The target is an archaeal Toprim domain-containing protein: MSLSRRKFDYILEHVKRLKELSMECPVIVEGARDEQALRAVGVEGEILKVQTAGSVVEFCEGIAARYDEVILFTDLDSAGKRIGKAVKKYLTDKGVKVDDNTAKRLMYALDTAEAENLSKRFEKACRRFRYP

The starting antibody Fv, numbered sequentially along each chain: VH: QVQLQQPGTDLVKPGASVKLSCKASGYTFTSLTMHWVKQRPGQGLEWIGNIYPKNLASNQNEKFKNKATLTVDKSSSTAYMHLSSLTSEDSAVYYCAIGLDSTLYWGQGTTLTVSS VL: DIVMTQSQKFMSTSVGDRVSVTCKASQNVEDDVAWYQQKPGQSPKALIYSASTRRSGVPDRFTGSGSGTDFTLTISDVQSEDLTEYFCEQIYRGTPTFGGGTKLEIK

All structures and binding outcomes here are computational predictions, and none has been measured.

## Trial 1: heavy-chain S102E

Heavy-chain Ser102, in CDR-H3, makes a backbone-to-backbone hydrogen bond with target Arg128. The predicted binding call for S102E is essentially no change, so the starting design remains the baseline. Glu102 rests against Arg128 without that bond, and light-chain Glu30 loses its salt bridge to target Arg127. Gains and losses may roughly cancel.

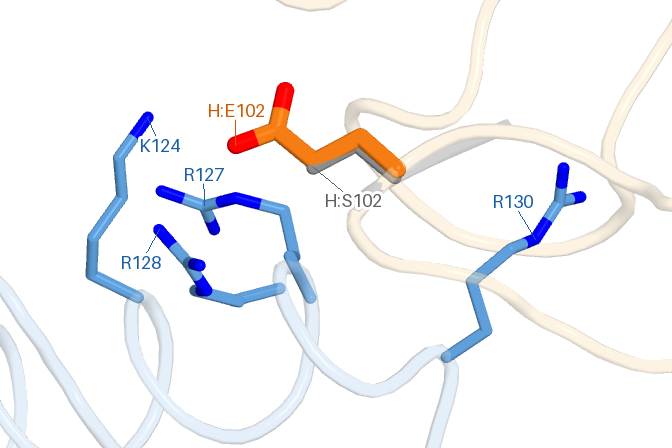
Heavy-chain S102E near target Arg127, Arg128 and Arg130, with the old side chain gray, the new one orange and target residues blue. These views use one predicted model apiece and draw its polar contacts as dashes; some don't hold up in repeat predictions, and the text doesn't count them.

## Trial 2: heavy-chain G99Y and S102W

In heavy-chain CDR-H3, Gly99 grazes target Arg130 and Ser102 bonds to the backbone of target Arg128. The model output for G99Y with S102W is severely impaired binding. The variant cannot be placed reliably on the target. The rings may crowd the loop, though their effects are not separated here.

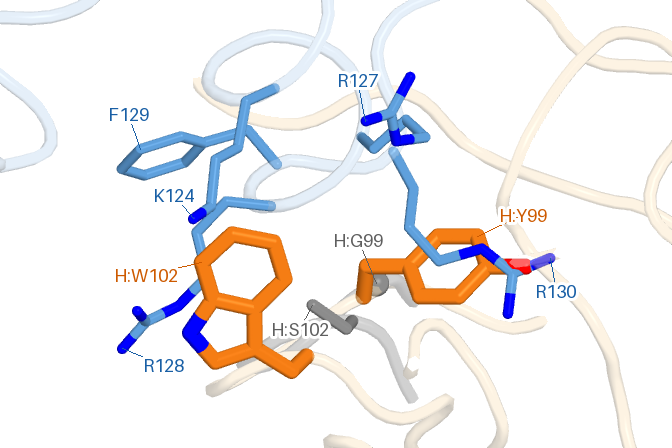
Heavy-chain G99Y and S102W laid onto the baseline pose, near target Arg128, Phe129 and Arg130.

## Trial 3: heavy-chain D101E, light-chain E89D

Heavy-chain Asp101 forms a salt bridge with target Arg128, as light-chain Glu89 in CDR-L3 does with target Arg130. Owing to these changes, the complex is expected to weaken greatly. No trustworthy pose emerges. Both charges are preserved, which suggests that side-chain reach matters at one or both sites.

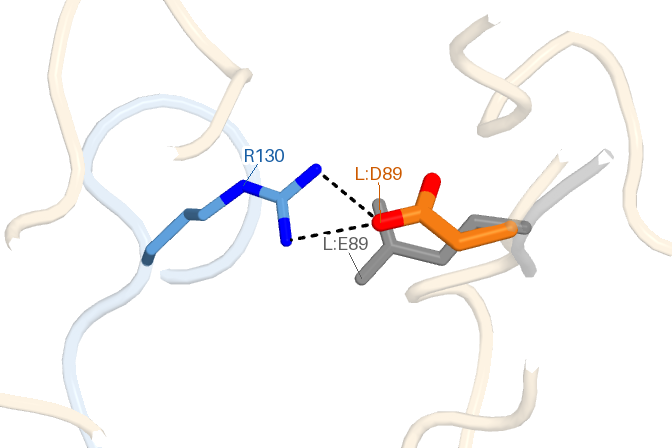
Light-chain E89D beside target Arg130.

## Trial 4: heavy-chain G99F

Heavy-chain Gly99, just touching target Arg130, now changes alone. For G99F, predicted binding is far lower, with no dependable bound structure. A ring here is enough to do the damage, probably because the loop needs glycine's small size or backbone freedom.

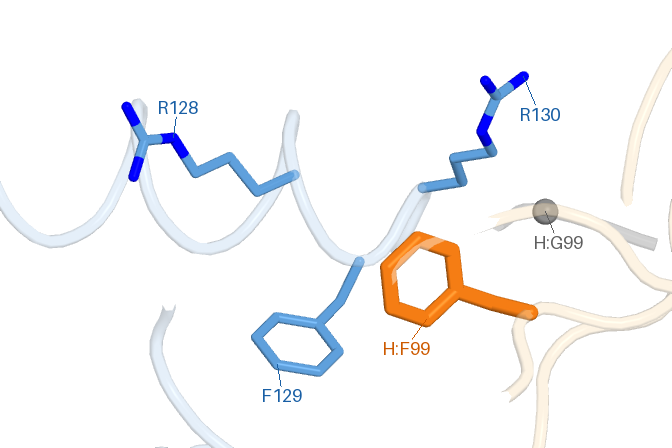
Heavy-chain G99F near target Arg128, Phe129 and Arg130.

## Trial 5: heavy-chain T33S, light-chain G94P

Heavy-chain Thr33, in CDR-H1, hydrogen-bonds to the backbone of target Arg130 and sits against target Pro132. Light-chain Gly94, in CDR-L3, has no consistent target contact. Under this variant, the interaction is predicted to be favoured, and both changes enter the baseline.

Ser33 keeps the hydrogen bond but gives up the Pro132 contact, while Pro94 still makes no lasting contact. The contacts do not explain the gain. Proline might stiffen its loop, but either change could be responsible.

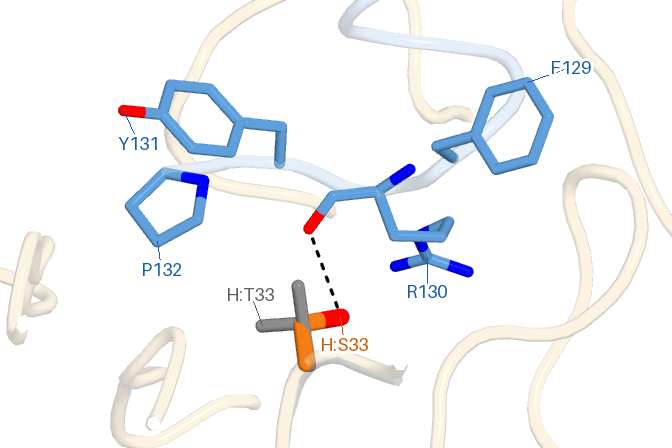
Heavy-chain T33S near target Arg130 and Pro132.

## Trial 6: heavy-chain A57I

Heavy-chain Ala57, in CDR-H2, nestles against target Tyr131 and Pro132. The computed binding call for A57I is a loss, so alanine stays. Although larger, Ile57 only skims those residues, suggesting that a branched side chain cannot settle where the methyl group fits.

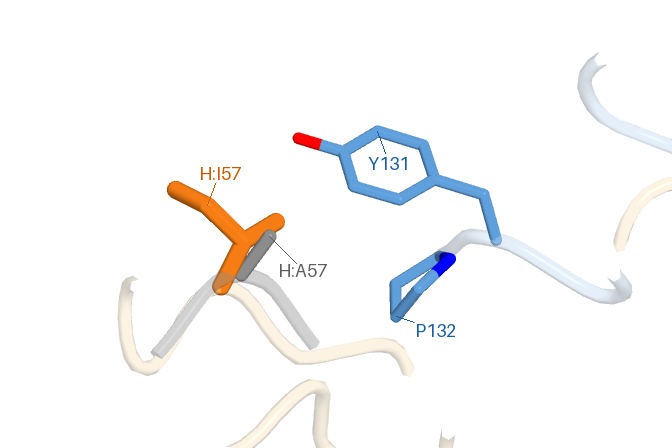
Heavy-chain A57I beside target Tyr131 and Pro132.

## Trial 7: heavy-chain N50Q

Heavy-chain Asn50, in CDR-H2, hydrogen-bonds to the backbone of target Arg130 and touches target Pro132. For N50Q the model reports impaired binding, and the baseline stands.

Gln50 keeps those contacts, and heavy-chain Ser102 gains a backbone bond to Arg130. However, heavy-chain Tyr52 loses its bond to target Asp9, heavy-chain Ala57 its packing with target Tyr131, and light-chain Ile91 its packing with Arg130. The longer amide probably nudges the target out of position.

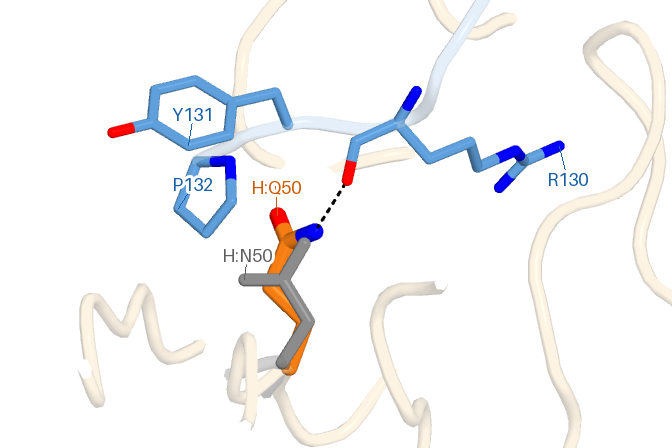
Heavy-chain N50Q near target Arg130, Tyr131 and Pro132.

## Trial 8: heavy-chain S33F and N59A

Heavy-chain Ser33 bonds to the backbone of target Arg130, and heavy-chain Asn59, in CDR-H2, lies against target Pro132. Owing to this pair, the modelled complex weakens sharply, leaving no reliable pose. Phenylalanine lacks serine's hydroxyl and adds bulk, while alanine offers less packing surface than asparagine. Either could be the cause.

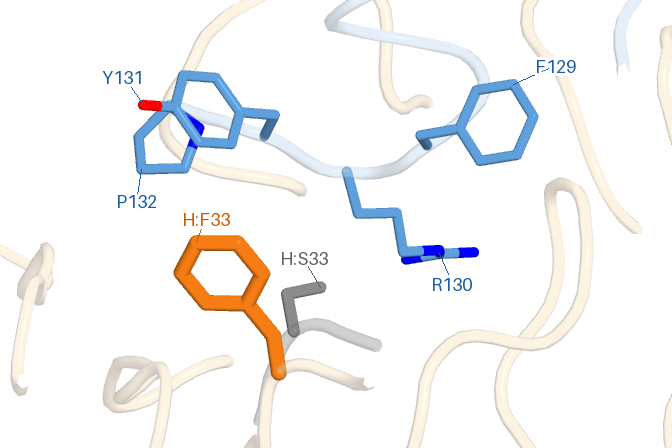
Heavy-chain S33F near target Phe129 through Pro132.

## Trial 9: light-chain Y92V

Light-chain Tyr92, in CDR-L3, leans on target Arg127. For Y92V, predicted binding is higher, and the change joins the baseline. Val92 still meets Arg127, while neighbouring light-chain Arg93 gains a salt bridge with target Glu123 and contact with target Cys126. The smaller side chain seems to let its neighbour reach the target helix.

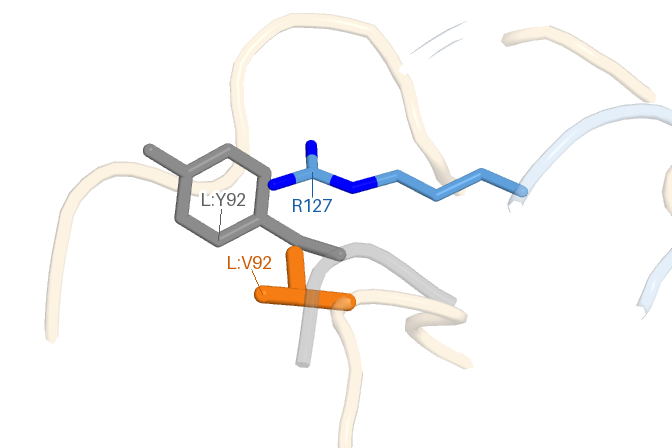
Light-chain Y92V beside target Arg127.

## Trial 10: heavy-chain K54R and S102E, light-chain V92Y

Heavy-chain Lys54, in CDR-H2, pairs with target Asp9, and the backbone of heavy-chain Ser102 bonds to target Arg128 and Arg130. Light-chain Val92 touches target Arg127. Under this variant, the interaction is predicted to be strongly disfavoured.

Arg54 keeps its salt bridge and Glu102 trades the backbone bonds for a salt bridge to Arg128. Tyr92 hardly reaches Arg127, and light-chain Ile91 and Arg93 lose some packing. Undoing Y92V likely contributes, but the blame cannot be divided.

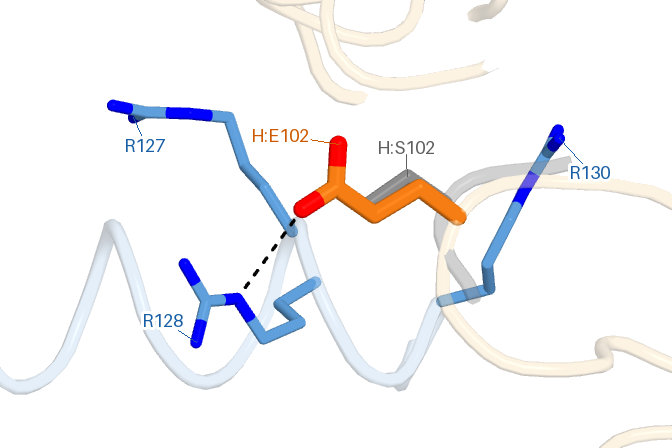
Heavy-chain S102E near target Arg127, Arg128 and Arg130.

## Trial 11: heavy-chain Y52W

Heavy-chain Tyr52, in CDR-H2, hydrogen-bonds to target Asp9 and lies against target Leu12, Tyr131 and Pro132. The predicted call for Y52W is no real change in binding, so tyrosine stays. Trp52 loses the hydrogen bond but extends its packing to target Arg5 and Phe8, plausibly an even trade.

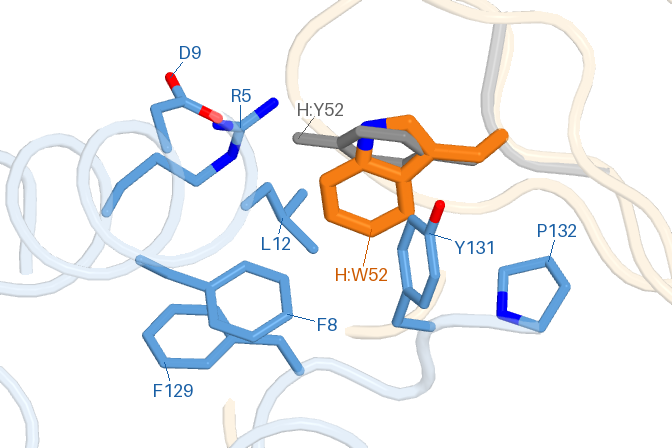
Heavy-chain Y52W among target Arg5, Phe8, Asp9, Leu12, Tyr131 and Pro132.

## Trial 12: light-chain E30D

Light-chain Glu30, in CDR-L1, forms salt bridges with target Lys124 and Arg127. The model output for E30D is roughly unaltered binding, and the baseline keeps glutamate. The shorter Asp30 reaches only Arg127, so this position's link to Lys124 appears dispensable.

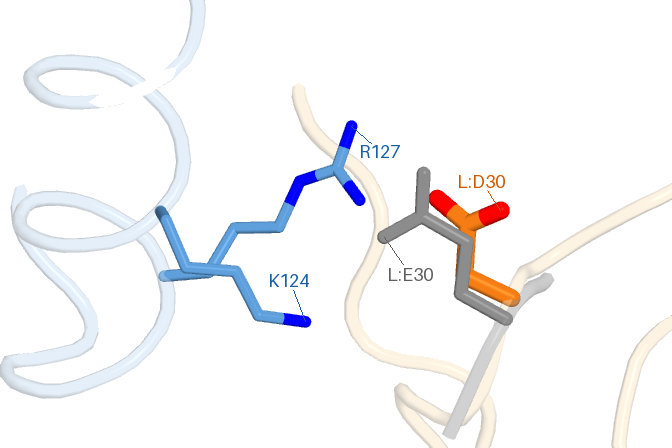
Light-chain E30D beside target Lys124 and Arg127.

## Trial 13: heavy-chain T103F, light-chain I91L and V92A

Heavy-chain Thr103, in CDR-H3, brushes target Arg130. Light-chain Ile91 packs against target Arg127 and Arg130, and light-chain Val92 against Arg127. Owing to these changes, the complex is predicted to weaken greatly.

Phe103 and Leu91 both contact Arg130, but Leu91 loses Arg127 and Ala92 scarcely touches it. The backbone bond to target Arg128 moves from heavy-chain Ser102 to Asp101, and heavy-chain Leu104 comes off Arg130. Poorer support for Arg127 and a rearranged CDR-H3 may both contribute.

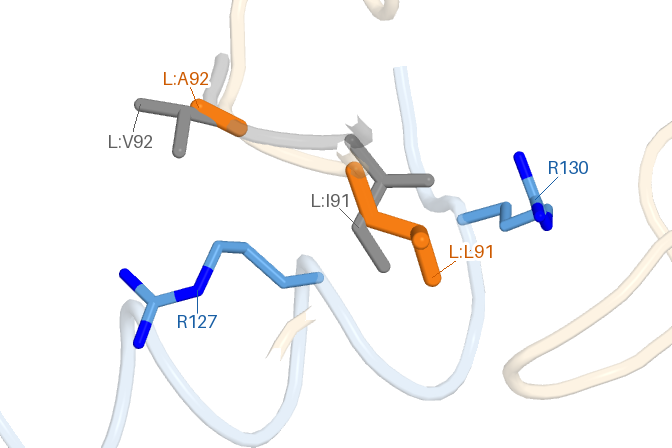
Light-chain I91L and V92A near target Arg127 and Arg130.

## Trial 14: heavy-chain K54Y and D101Y

Heavy-chain Lys54 forms a salt bridge with target Asp9, while heavy-chain Asp101 only grazes target Arg128 in this baseline. For the double change, computed binding is much lower. Tyr54 loses the bridge and merely skims target Glu13. Tyr101 packs against Arg128, which gains a salt bridge from light-chain Asp31. Removing charges that complement the target is a likely cause, though neither change is tested alone.

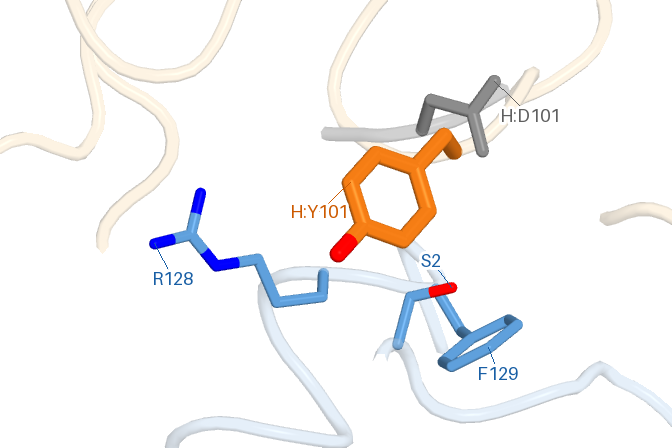
Heavy-chain D101Y near target Ser2, Arg128 and Phe129.

## Trial 15: heavy-chain S33T, Y52F and L100I

On the heavy chain, Ser33 bonds to the backbone of target Arg130, and Leu100 in CDR-H3 brushes target Arg5. Heavy-chain Tyr52 contacts target Asp9, Leu12, Tyr131 and Pro132. Under this variant, the interaction is expected to be largely unaffected, and the baseline stands.

Thr33 regains Pro132, Phe52 exchanges Asp9 and Leu12 for Arg5, and Ile100 makes no persistent contact. Heavy-chain Asn50 loses its bond to Arg130. Together with Y52W, this suggests that position 52 can manage without its hydroxyl.

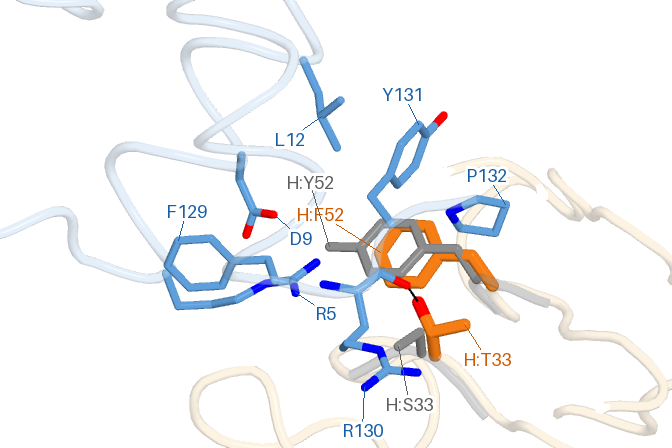
Heavy-chain Y52F and S33T near target Arg5, Asp9, Leu12 and Arg130 through Pro132.

## Trial 16: heavy-chain S31Y, L32V and I51V

In heavy-chain CDR-H1, Ser31 lightly touches target Arg5 and Leu32 packs against it. Heavy-chain Ile51, in CDR-H2, grazes target Pro132. The predicted binding call is a gain, and all three changes enter the baseline.

Tyr31 bonds to Arg5 through its backbone and rests on target Asp9, while both valines keep their predecessors' contacts. Heavy-chain Ser33 and His35 gain bonds to the backbones of target Phe129 and Arg130, respectively. Heavy-chain Lys54 adds a salt bridge to target Glu13, though heavy-chain Tyr52 loses its Asp9 bond. CDR-H1 probably seats better, but no single change can take the credit.

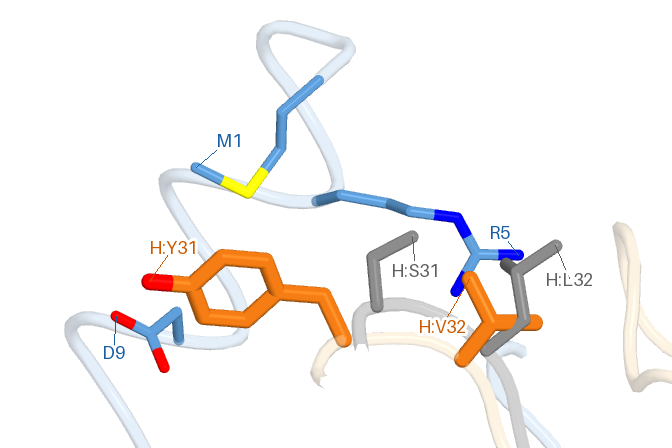
Heavy-chain S31Y and L32V near target Met1, Arg5 and Asp9.

## Trial 17: heavy-chain G99W

Heavy-chain Gly99 now hydrogen-bonds through its backbone to target Arg5. For G99W the model reports severely impaired binding, so glycine stays. Trp99 keeps that bond and presses on target Arg130, which gains a bond from light-chain Tyr36. However, heavy-chain Asp101 and Ser102 lose their polar links to target Arg128, and heavy-chain Ser33 its bond to target Phe129. Bulk here seems to displace the surrounding contacts, consistent with the other rings tried.

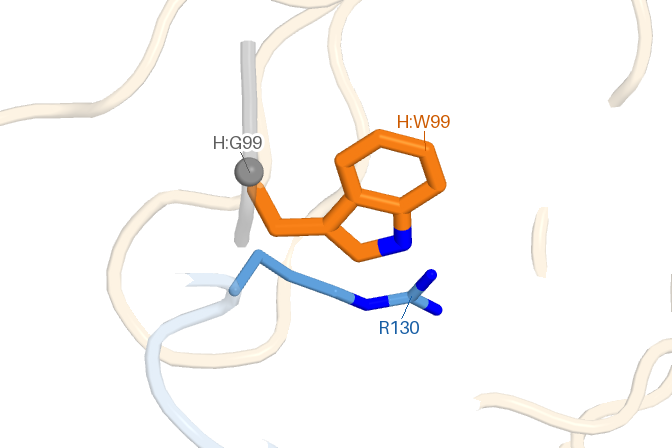
Heavy-chain G99W beside target Arg130.

## What the predictions favour

The best design comes from trial 16 and is predicted to bind far better than the start. It carries heavy-chain S31Y, L32V, T33S and I51V, with light-chain Y92V and G94P.

Its sequence is: VH: QVQLQQPGTDLVKPGASVKLSCKASGYTFTYVSMHWVKQRPGQGLEWIGNVYPKNLASNQNEKFKNKATLTVDKSSSTAYMHLSSLTSEDSAVYYCAIGLDSTLYWGQGTTLTVSS VL: DIVMTQSQKFMSTSVGDRVSVTCKASQNVEDDVAWYQQKPGQSPKALIYSASTRRSGVPDRFTGSGSGTDFTLTISDVQSEDLTEYFCEQIVRPTPTFGGGTKLEIK

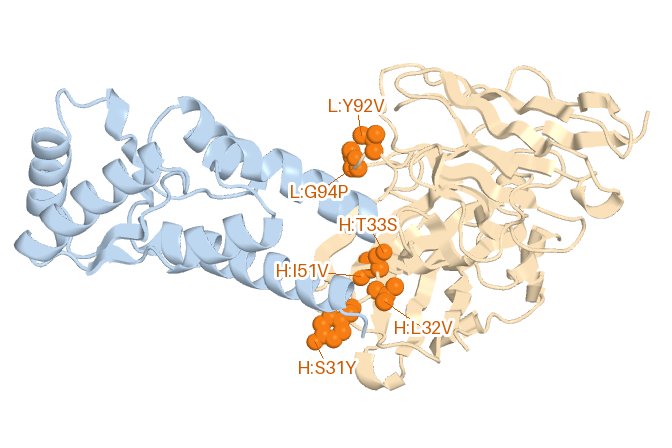
The final complex, with the target pale blue, the binder pale orange and side chains that differ from the start as orange spheres.

The predictions favour a close fit around the target's tail, Arg130 to Pro132. Heavy-chain Ser33, His35 and Asn50 supply hydrogen bonds to its backbone, while small heavy-chain Ala57 and an aromatic at heavy-chain 52 provide packing. Target Arg130 is held by hydrophobic heavy-chain Leu104 and light-chain Ile91, with light-chain Glu89 matching its charge.

Along the helices they favour complementary charges. Light-chain Glu30, Asp31 and Asp32 face the target's Lys124 and Arg127 patch, and heavy-chain Asp101 faces target Arg128. Heavy-chain Lys54 meets target Asp9 and Glu13, and light-chain Arg93 meets target Glu123, apparently helped by compact light-chain Val92. Heavy-chain Tyr31 and Val32 cover the area around target Arg5.

The clearest thing to avoid is an aromatic in place of heavy-chain Gly99. Enlarging heavy-chain Asn50 or Ala57 also lowers predicted binding, and even charge-preserving swaps at heavy-chain 101 and light-chain 89 fare badly when made together.